The target is a DNA-binding NtrC family response regulator from an unclassified Rhodanobacter, possibly just one domain of it: MANLAILIVEDQPDVRDSIERMVEQWPHVDVHSAEGFLSAAISINAMQRLDLLLSDLYFPDEMNGIDIADLAVRTHAEVAIVLFSADRQADIEGMREDYEFMQKPFNQEQLTVHVDNAFSKLRTSAEWLLGLSARDDFSLH

The starting binder is a 115-residue nanobody: EVQLVESGGGLVQAGESLRLSCAASGSITHIGLAGWYRQPPGKQREGVAAIDGDDDTAYAESVKGRFAISKANAKNTVYLQMNSLRPEDTAVYYCKVIFLRFDYWGQGTQVTVSS

Computed backbone of the complex, before any changes:
Amino acid sequence: MANLAILIVEDQPDVRDSIERMVEQWPHVDVHSAEGFLSAAISINAMQRLDLLLSDLYFPDEMNGIDIADLAVRTHAEVAIVLFSADRQADIEGMREDYEFMQKPFNQEQLTVHVDNAFSKLRTSAEWLLGLSARDDFSLH
Amino acid sequence: EVQLVESGGGLVQAGESLRLSCAASGSITHIGLAGWYRQPPGKQREGVAAIDGDDDTAYAESVKGRFAISKANAKNTVYLQMNSLRPEDTAVYYCKVIFLRFDYWGQGTQVTVSS
């Protein structure tokens, strides 16, 4: 299996470094980082594959993490999206249901749960998992 | 490195019950998408039951109504309750967990049902 290609987008260096340390504890990861929309867009377009985008929702510039996420999904067919902010999820405009949201502050356990949930949104359901064995006359539900 | 350890297999008579457990270790701290598979003697591995992050479940037709899959994230464990066992349920049972898009398999536990 190829390593997970991860892009972390966060303008604050201490927060970016903290998230990098958290994800580097997972097996088989290739971690990349960016400071805002422009540098994230450059990375998204340059990478052959992006598996996971971890992005702050708000930056000092006019573009936000939803705009970064929308670019990522247009560019990479199977990218999982986790957006994070100090704001409550209900207060966020333009949030798509397939984007996982995580409220700051968070620890590594919370990050791992939300990232696994984001990957689960791509891999669908229990029916999908058993469908890999459909030749065995599975009856779903 | 992550390992899955199955337990709870054994020899039972037809009509009896067994409960299989699959404990995840290492860096797996969340059980989302998971399943049980079995390999009957001389046959290919087949899916038995699955559960997803929303706790929705799916079952093979041959076990529907007799088997129940569940999970307990506090214990990092997936379960398979097997009721009304039949000789045709005899197989090596394997747990599968998908974590951060990677597939993890257990080593298997033998279930033998005598008539």
């Amino acid at each position: 299996m190829a390593n997970l290609a991860i892009l972390i987008v966060e303008d604050q260096p201490d927060v970016r470094d903290s998230i990098e340390r958290m994800v580097e504890q997972w097996p088989h990861v290739d971690v990349h980082s960016a400071e805002g929309f422009l540098s994230a867009a450059i990375s998204i377009n340059a990478m052959q594959r992006l598996d996971l985008l971890l992005s702050d929702l708000y930056f000092p510039d006019e573009m936000n993490g939803i705009d970064i996420a929308d670019l990522a999904v247009r560019t990479h067919a199977e990218v999982a999206i986790v957006l994070f902010s100090a704001d409550r999820q209900a207060d966020i405009e333009g949030m798509r249901e397939d984007y996982e949201f995580m409220q700051k502050p968070f620890n590594q356990e919370q990050l791992t749960v939300h990232v696994d949930n984001a990957f689960s949104k791509l891999r669908t359901s229990a029916e999908w998992l058993l469908g890999l064995s459909a030749r065995d006359d599975f009856s779903l539900h | 490195e992550v390992q899955l350890v199955e337990s709870g297999g054994g020899l039972v008579q037809a009509g009896e019950s067994l409960r299989l457990s699959c404990a995840a270790s290492g860096s797996i701290t969340h059980i989302g998408l998971a399943g049980w598979y079995r390999q009957p003697p001389g046959k290919q591995r087949e899916g038995v039951a699955a559960i997803d992050g929303d706790d929705d479940t799916a079952y093979a037709e041959s076990v529907k109504g007799r088997f129940a899959i569940s999970k307990a994230n506090a214990k990092n464990t997936v379960y398979l309750q097997m009721n009304s066992l039949r000789p045709e349920d005899t197989a090596v049972y394997y747990c599968k967990v998908i974590f951060l898009r990677f597939d993890y398999w257990g080593q298997g536990t033998q279930v033998t049902v005598s008539s």

The site is largely helical, running from target T112 to L130, with L4, W26 and H28 alongside. At the start, the binder's CDR1 touches target V113, D116 and L129, CDR2 lies against the stretch from S125 to L130, and CDR3 reaches L4, W26, D116 and F119. Framework Y37 hydrogen-bonds to the backbone of target L129. Numbering is sequential along each chain, not by an antibody scheme. All structures and outcomes here are unverified predictions, computed rather than measured.

In terms of predicted binding, A34→L/F102→I is a step backward from the starting design. Binder A34 only grazes target L129, while F102 rests against target M1, L4 and H28. The variant has no reliable pose, so its contacts cannot tell us why.

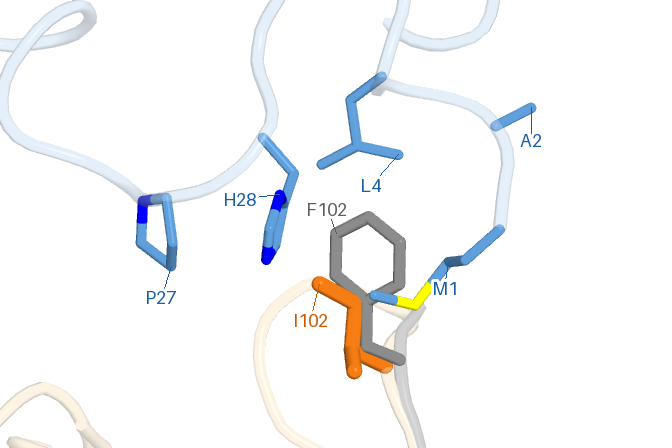
F102→I near target M1, L4 and H28, with the old side chain in gray, the new one in orange and target residues in blue. Each close-up shows one of several predicted models, with close polar atoms joined by dashes; the text counts only contacts that most of the models share.

Next comes R101→D/D103→E, which is predicted to bind more tightly than the starting design. In CDR3, R101 forms a salt bridge with target D51 but sits near the like-charged target R49. The pose shifts, and D101 pairs with target R123 while staying against F119. E103 makes no lasting contact, so the charge reversal is the likelier cause. Both mutations carry forward.

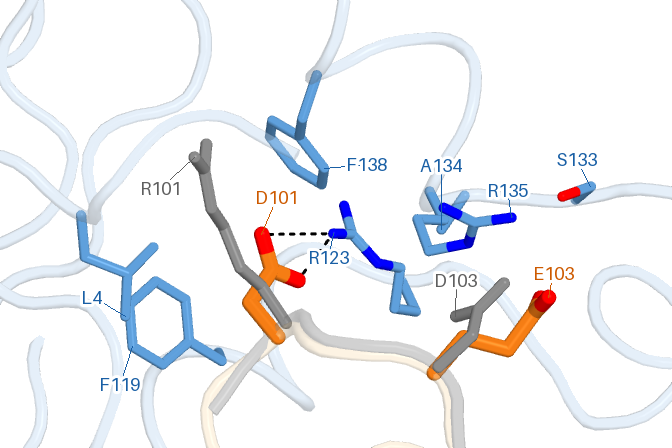
R101→D/D103→E with target L4, F119, R123 and R135.

The complex with G32→L/D101→S is predicted to be much looser than with the best design so far. Serine cannot form a salt bridge with target R123, and leucine adds bulk where CDR1 brushes target D116. Either could matter, but the pose is too uncertain to say.

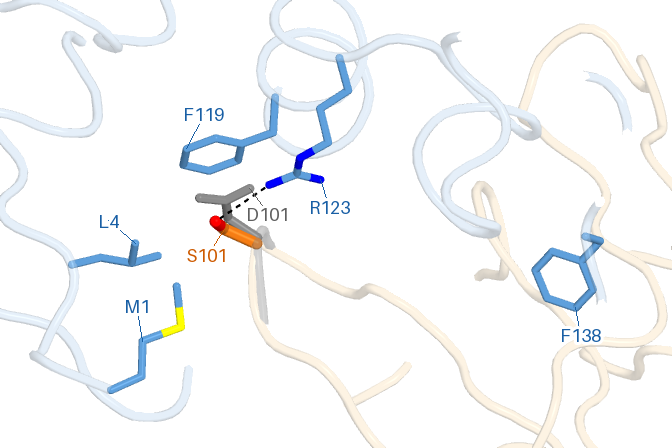
D101→S with target L4, F119 and R123.

Computationally, G32→V/F102→Y binds less favorably than the best design so far. V32 settles against target D116, and Y102 keeps the phenylalanine's contacts while reaching target H141 and hydrogen-bonding to the backbone of A2. These added contacts do not explain the decline.

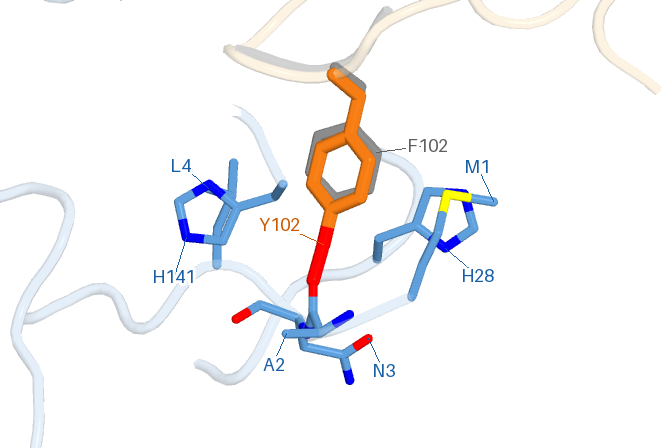
F102→Y with target M1, A2, L4, H28 and H141.

Introduced into the best design so far, G32→N/I51→L tightens predicted binding. Glycine has no side chain to offer, whereas the amide of N32 hydrogen-bonds to target D116, N117 and S120. Binder H30 lets go of D116, and binder D52 regains a hydrogen bond to the backbone of target A126. L51 hardly meets the target, which suggests that the polar network matters more. Both mutations are kept.

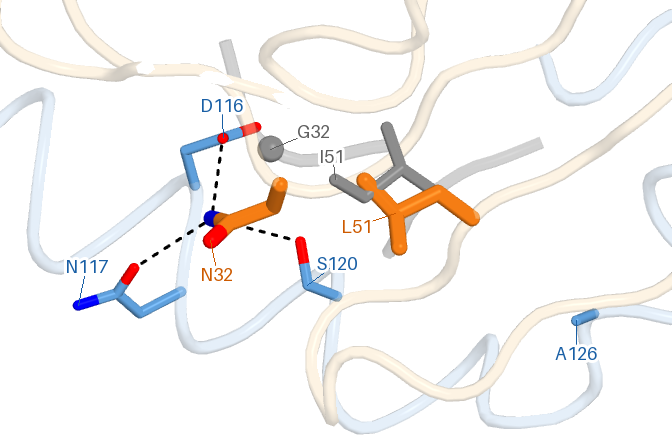
G32→N/I51→L with target D116, N117, S120 and A126.

In silico, the affinity of L33→F/F102→Y falls far below that of the best design so far. In CDR1, F33 retains the leucine's contacts with target S120 and L129 but loses R123, and neighboring N32 stops packing against S120. Y102 hydrogen-bonds to the target backbone at A2, L4 and H28. Perhaps the ring at 33 fits poorly, although Y102 is common to this decline and an earlier one.

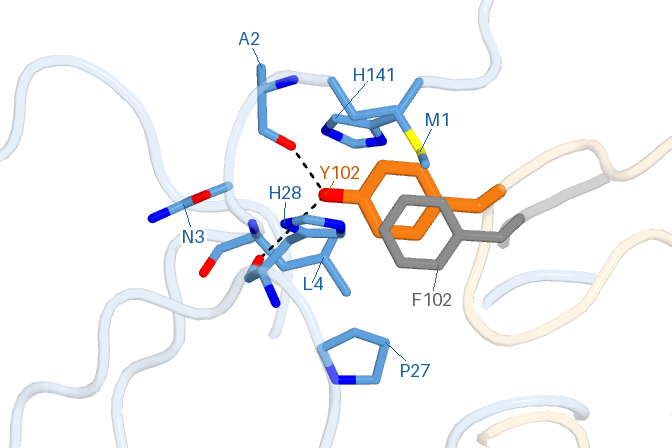
F102→Y with target M1, A2, L4 and H28.

For predicted binding, A50→V/K96→F is a setback relative to the best design so far. Binder A50 lies against target L129 and L130. V50 meets S125, W128 and L129 in a shifted pose, and binder Y37 loses its bond to the L129 backbone. F96 touches target L132 just as the lysine does. A plausible reading is that position 50 has little spare room.

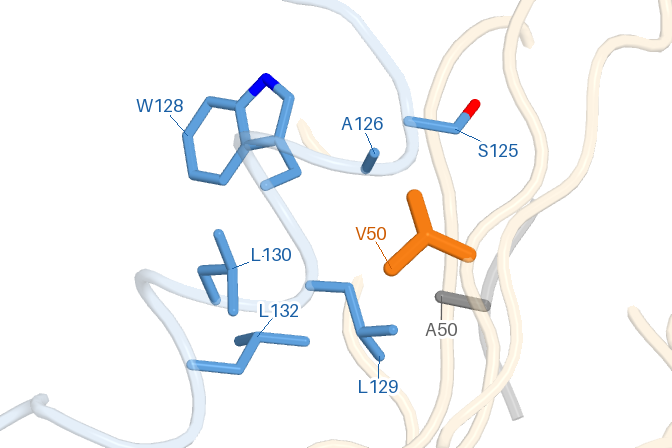
A50→V with target S125, W128, L129 and L130.

With L33→D/G53→I, we get a binder predicted to be tighter than the best design so far. Where leucine only packs, D33 hydrogen-bonds to the hydroxyl-bearing target residues S120 and T124, and still touches L129. In CDR2, I53 lies across target N117, S120 and K121, a surface that glycine leaves uncovered. Both changes look useful, and both carry forward.

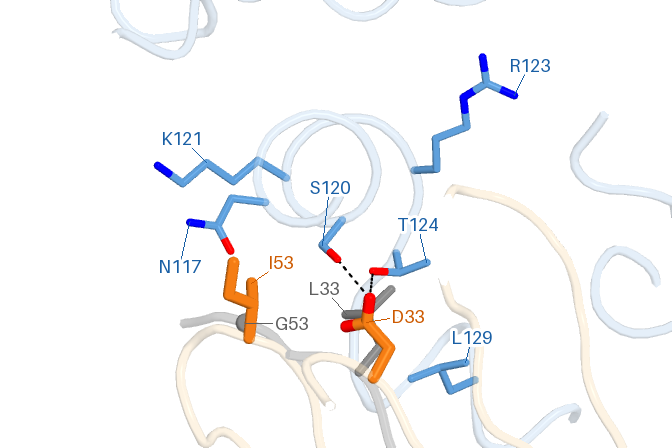
L33→D/G53→I with target N117, S120, K121, T124 and L129.

The modelled complex bearing N32→Y/F102→N is looser than with the best design so far. Y32 merely leans on target D116 and N117, to which the asparagine hydrogen-bonds. N102 touches target M1 in place of the ring's contact with H28. Both losses may contribute.

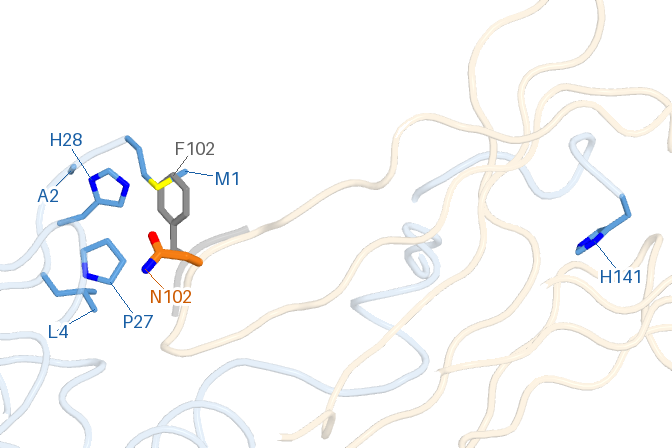
F102→N with target M1, L4 and H28.

By computation, D52→F/D101→W binds far less well than the best design so far. F52 gives up the hydrogen bond to target A126. W101 trades the salt bridge with target R123 for packing against L4, W26, V29 and F119. The pose moves, and binder D33 leaves target T124 for R123. Added hydrophobic contact apparently fails to replace the polar anchors.

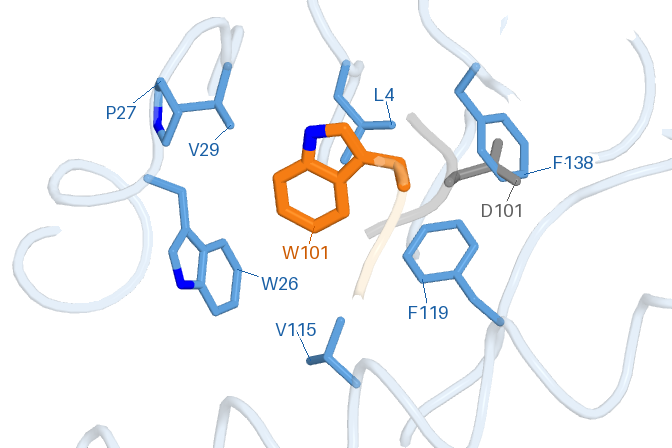
D101→W with target L4, W26, V29 and F119.

Placed in the best design so far, H30→Y/D101→R weakens predicted binding. Y30 loses the histidine's contact with target V113. R101 returns to target D51 and hydrogen-bonds to the backbone of E78, but no longer pairs with R123. This fits a preference for an acid at 101, though Y30 may share the cost.

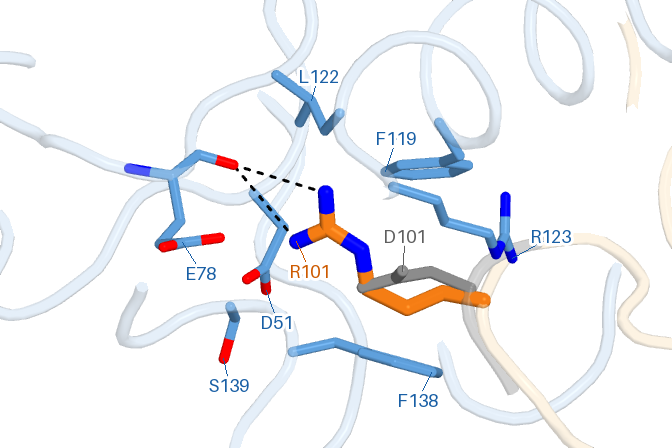
D101→R with target D51, E78, F119 and R123.

The computed affinity of A34→F/D101→Y declines relative to the best design so far. F34, like alanine, scarcely reaches target L129. Y101 spreads over target L4, F119, R123, R135 and F138 but has no charge to pair with an arginine, and binder I53 loses target K121. Broader packing again seems a poor exchange for the salt bridge.

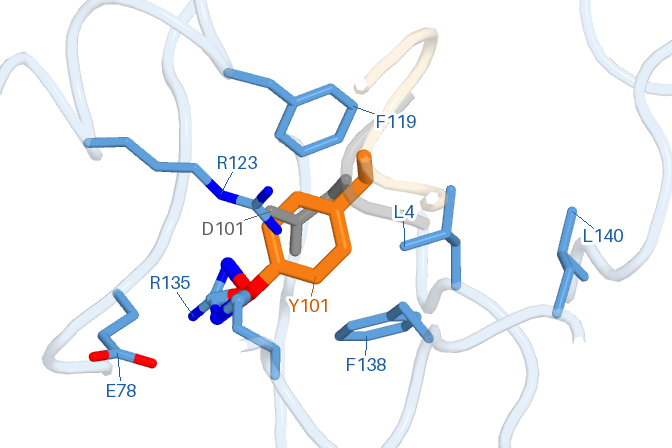
D101→Y with target L4, F119, R123, R135 and F138.

In predicted binding, D52→N/Y104→E is a large step down from the best design so far. Although asparagine is close to aspartate in shape, N52 loses the hydrogen bond to the backbone of target A126 and only skims that region. Binder D33 also leaves target T124. Position 104 has little target contact either way, so a loosened CDR2 is a reasonable suspect, though E104 could act indirectly.

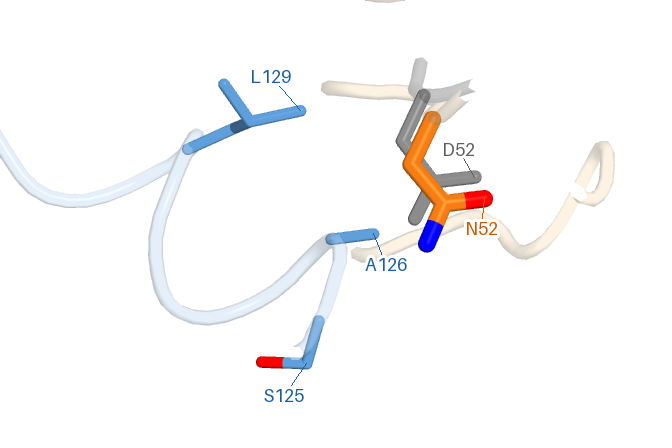
D52→N with target S125, A126 and L129.

Now take N32→T/I53→V, predicted to be a looser binder than the best design so far. T32 hydrogen-bonds to target D116 and S120 instead of D116 and N117. The shorter V53 keeps target S120 but loses N117 and K121. Even conservative changes seem to cost something when reach matters.

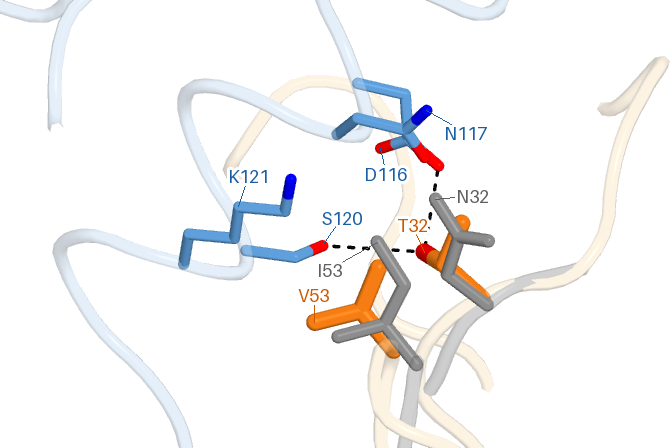
N32→T/I53→V with target D116, N117, S120 and K121.

The complex carrying D56→S/L100→D is expected to be far looser than with the best design so far. Binder D56 is peripheral, just brushing target A126, but L100 nestles among target W26, T112, V115 and D116. No dependable pose emerges. We can only infer that a carboxylate is unwelcome on a largely nonpolar patch beside another acid.

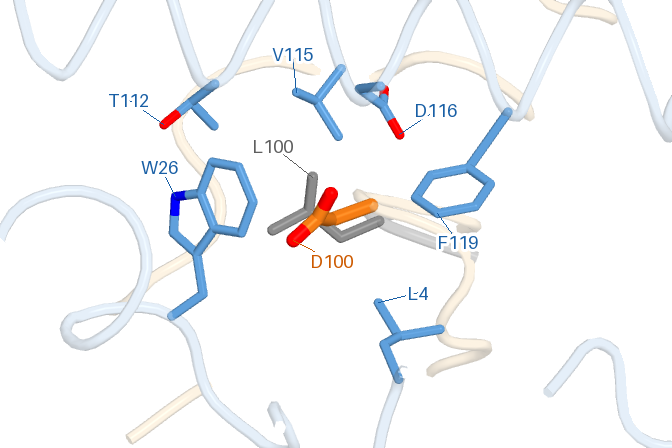
L100→D, laid onto the earlier design's pose, with target W26, T112, V115 and D116.

In the calculations, N32→I/L100→F binds much less favorably than the best design so far. I32 touches target D116 and N117, but its side chain cannot hydrogen-bond to them. F100 keeps the leucine's contacts and adds target F119, while binder D33 loses its bond to T124 and D101 stops packing on R123. The missing amide, crowding by the ring, or both may be responsible.

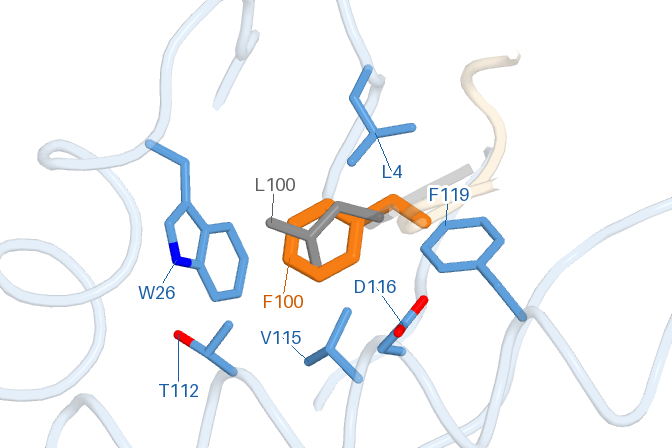
L100→F with target W26, T112, V115, D116 and F119.

Built into the best design so far, S27→K/D101→E leaves predicted binding about the same. In CDR1, K27 only grazes target Q25 and P27. The longer E101 keeps the salt bridge with target R123 and adds another with R135, while binder D33 loses its bond to T124. Either acid appears to serve at 101, and neither mutation is adopted.

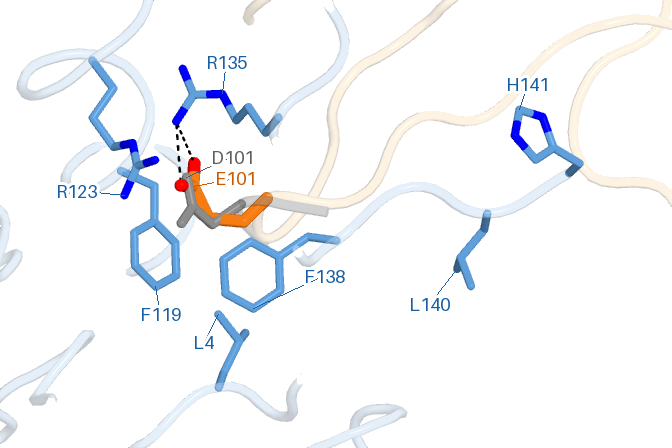
D101→E with target F119, R123, R135 and F138.

In silico, affinity with A50→L/D101→Y drops sharply from that of the best design so far. The pose shifts, taking L50 from target A126, L129 and L130 to F138, and Y101 retains only target L4. Binder Y37 loses its backbone bond to L129, as it does with V50. Since Y101 costs less when paired with F34, bulk at 50 probably adds to the damage.

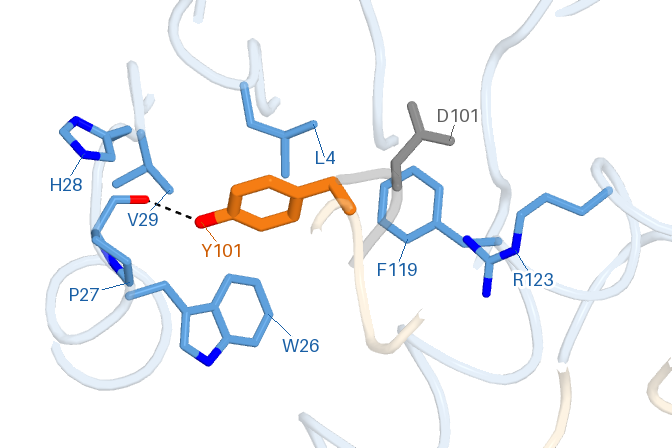
D101→Y with target L4, W26, F119 and R123.

The best design overall carries G32→N/L33→D/I51→L/G53→I/R101→D/D103→E. It has a confidently modelled interface and is predicted to bind far better than the start: EVQLVESGGGLVQAGESLRLSCAASGSITHINDAGWYRQPPGKQREGVAALDIDDDTAYAESVKGRFAISKANAKNTVYLQMNSLRPEDTAVYYCKVIFLDFEYWGQGTQVTVSS

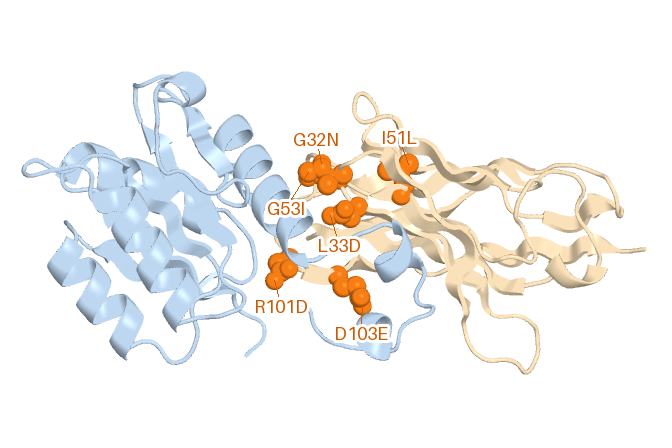
The final complex, with the target in pale blue, the binder in pale orange and the side chains that differ from the start as orange spheres.

What does this target want? Because the mutations come in pairs, each preference is an inference. The predictions favor polar side chains in CDR1: N32 to hydrogen-bond with target D116 and N117, and D33 with target S120 and T124. In CDR2 they favor a small residue at 50 against target L129 and L130, aspartate at 52 by the A126 backbone, and isoleucine at 53 to span N117, S120 and K121. Framework Y37 holds the backbone of target L129.

In CDR3, the predictions favor leucine at 100 on the patch around target W26 and V115, an acid at 101 facing target R123, and phenylalanine at 102 beside target H28. Binder L51 and E103 may simply be passengers. The changes to avoid are hydrophobic or aromatic residues at 32, a ring at 33, bulk at 50, replacing D52, an acid or ring at 100, and losing the negative charge at 101. On this surface, well-placed polar partners and a close fit are predicted to count for more than larger side chains.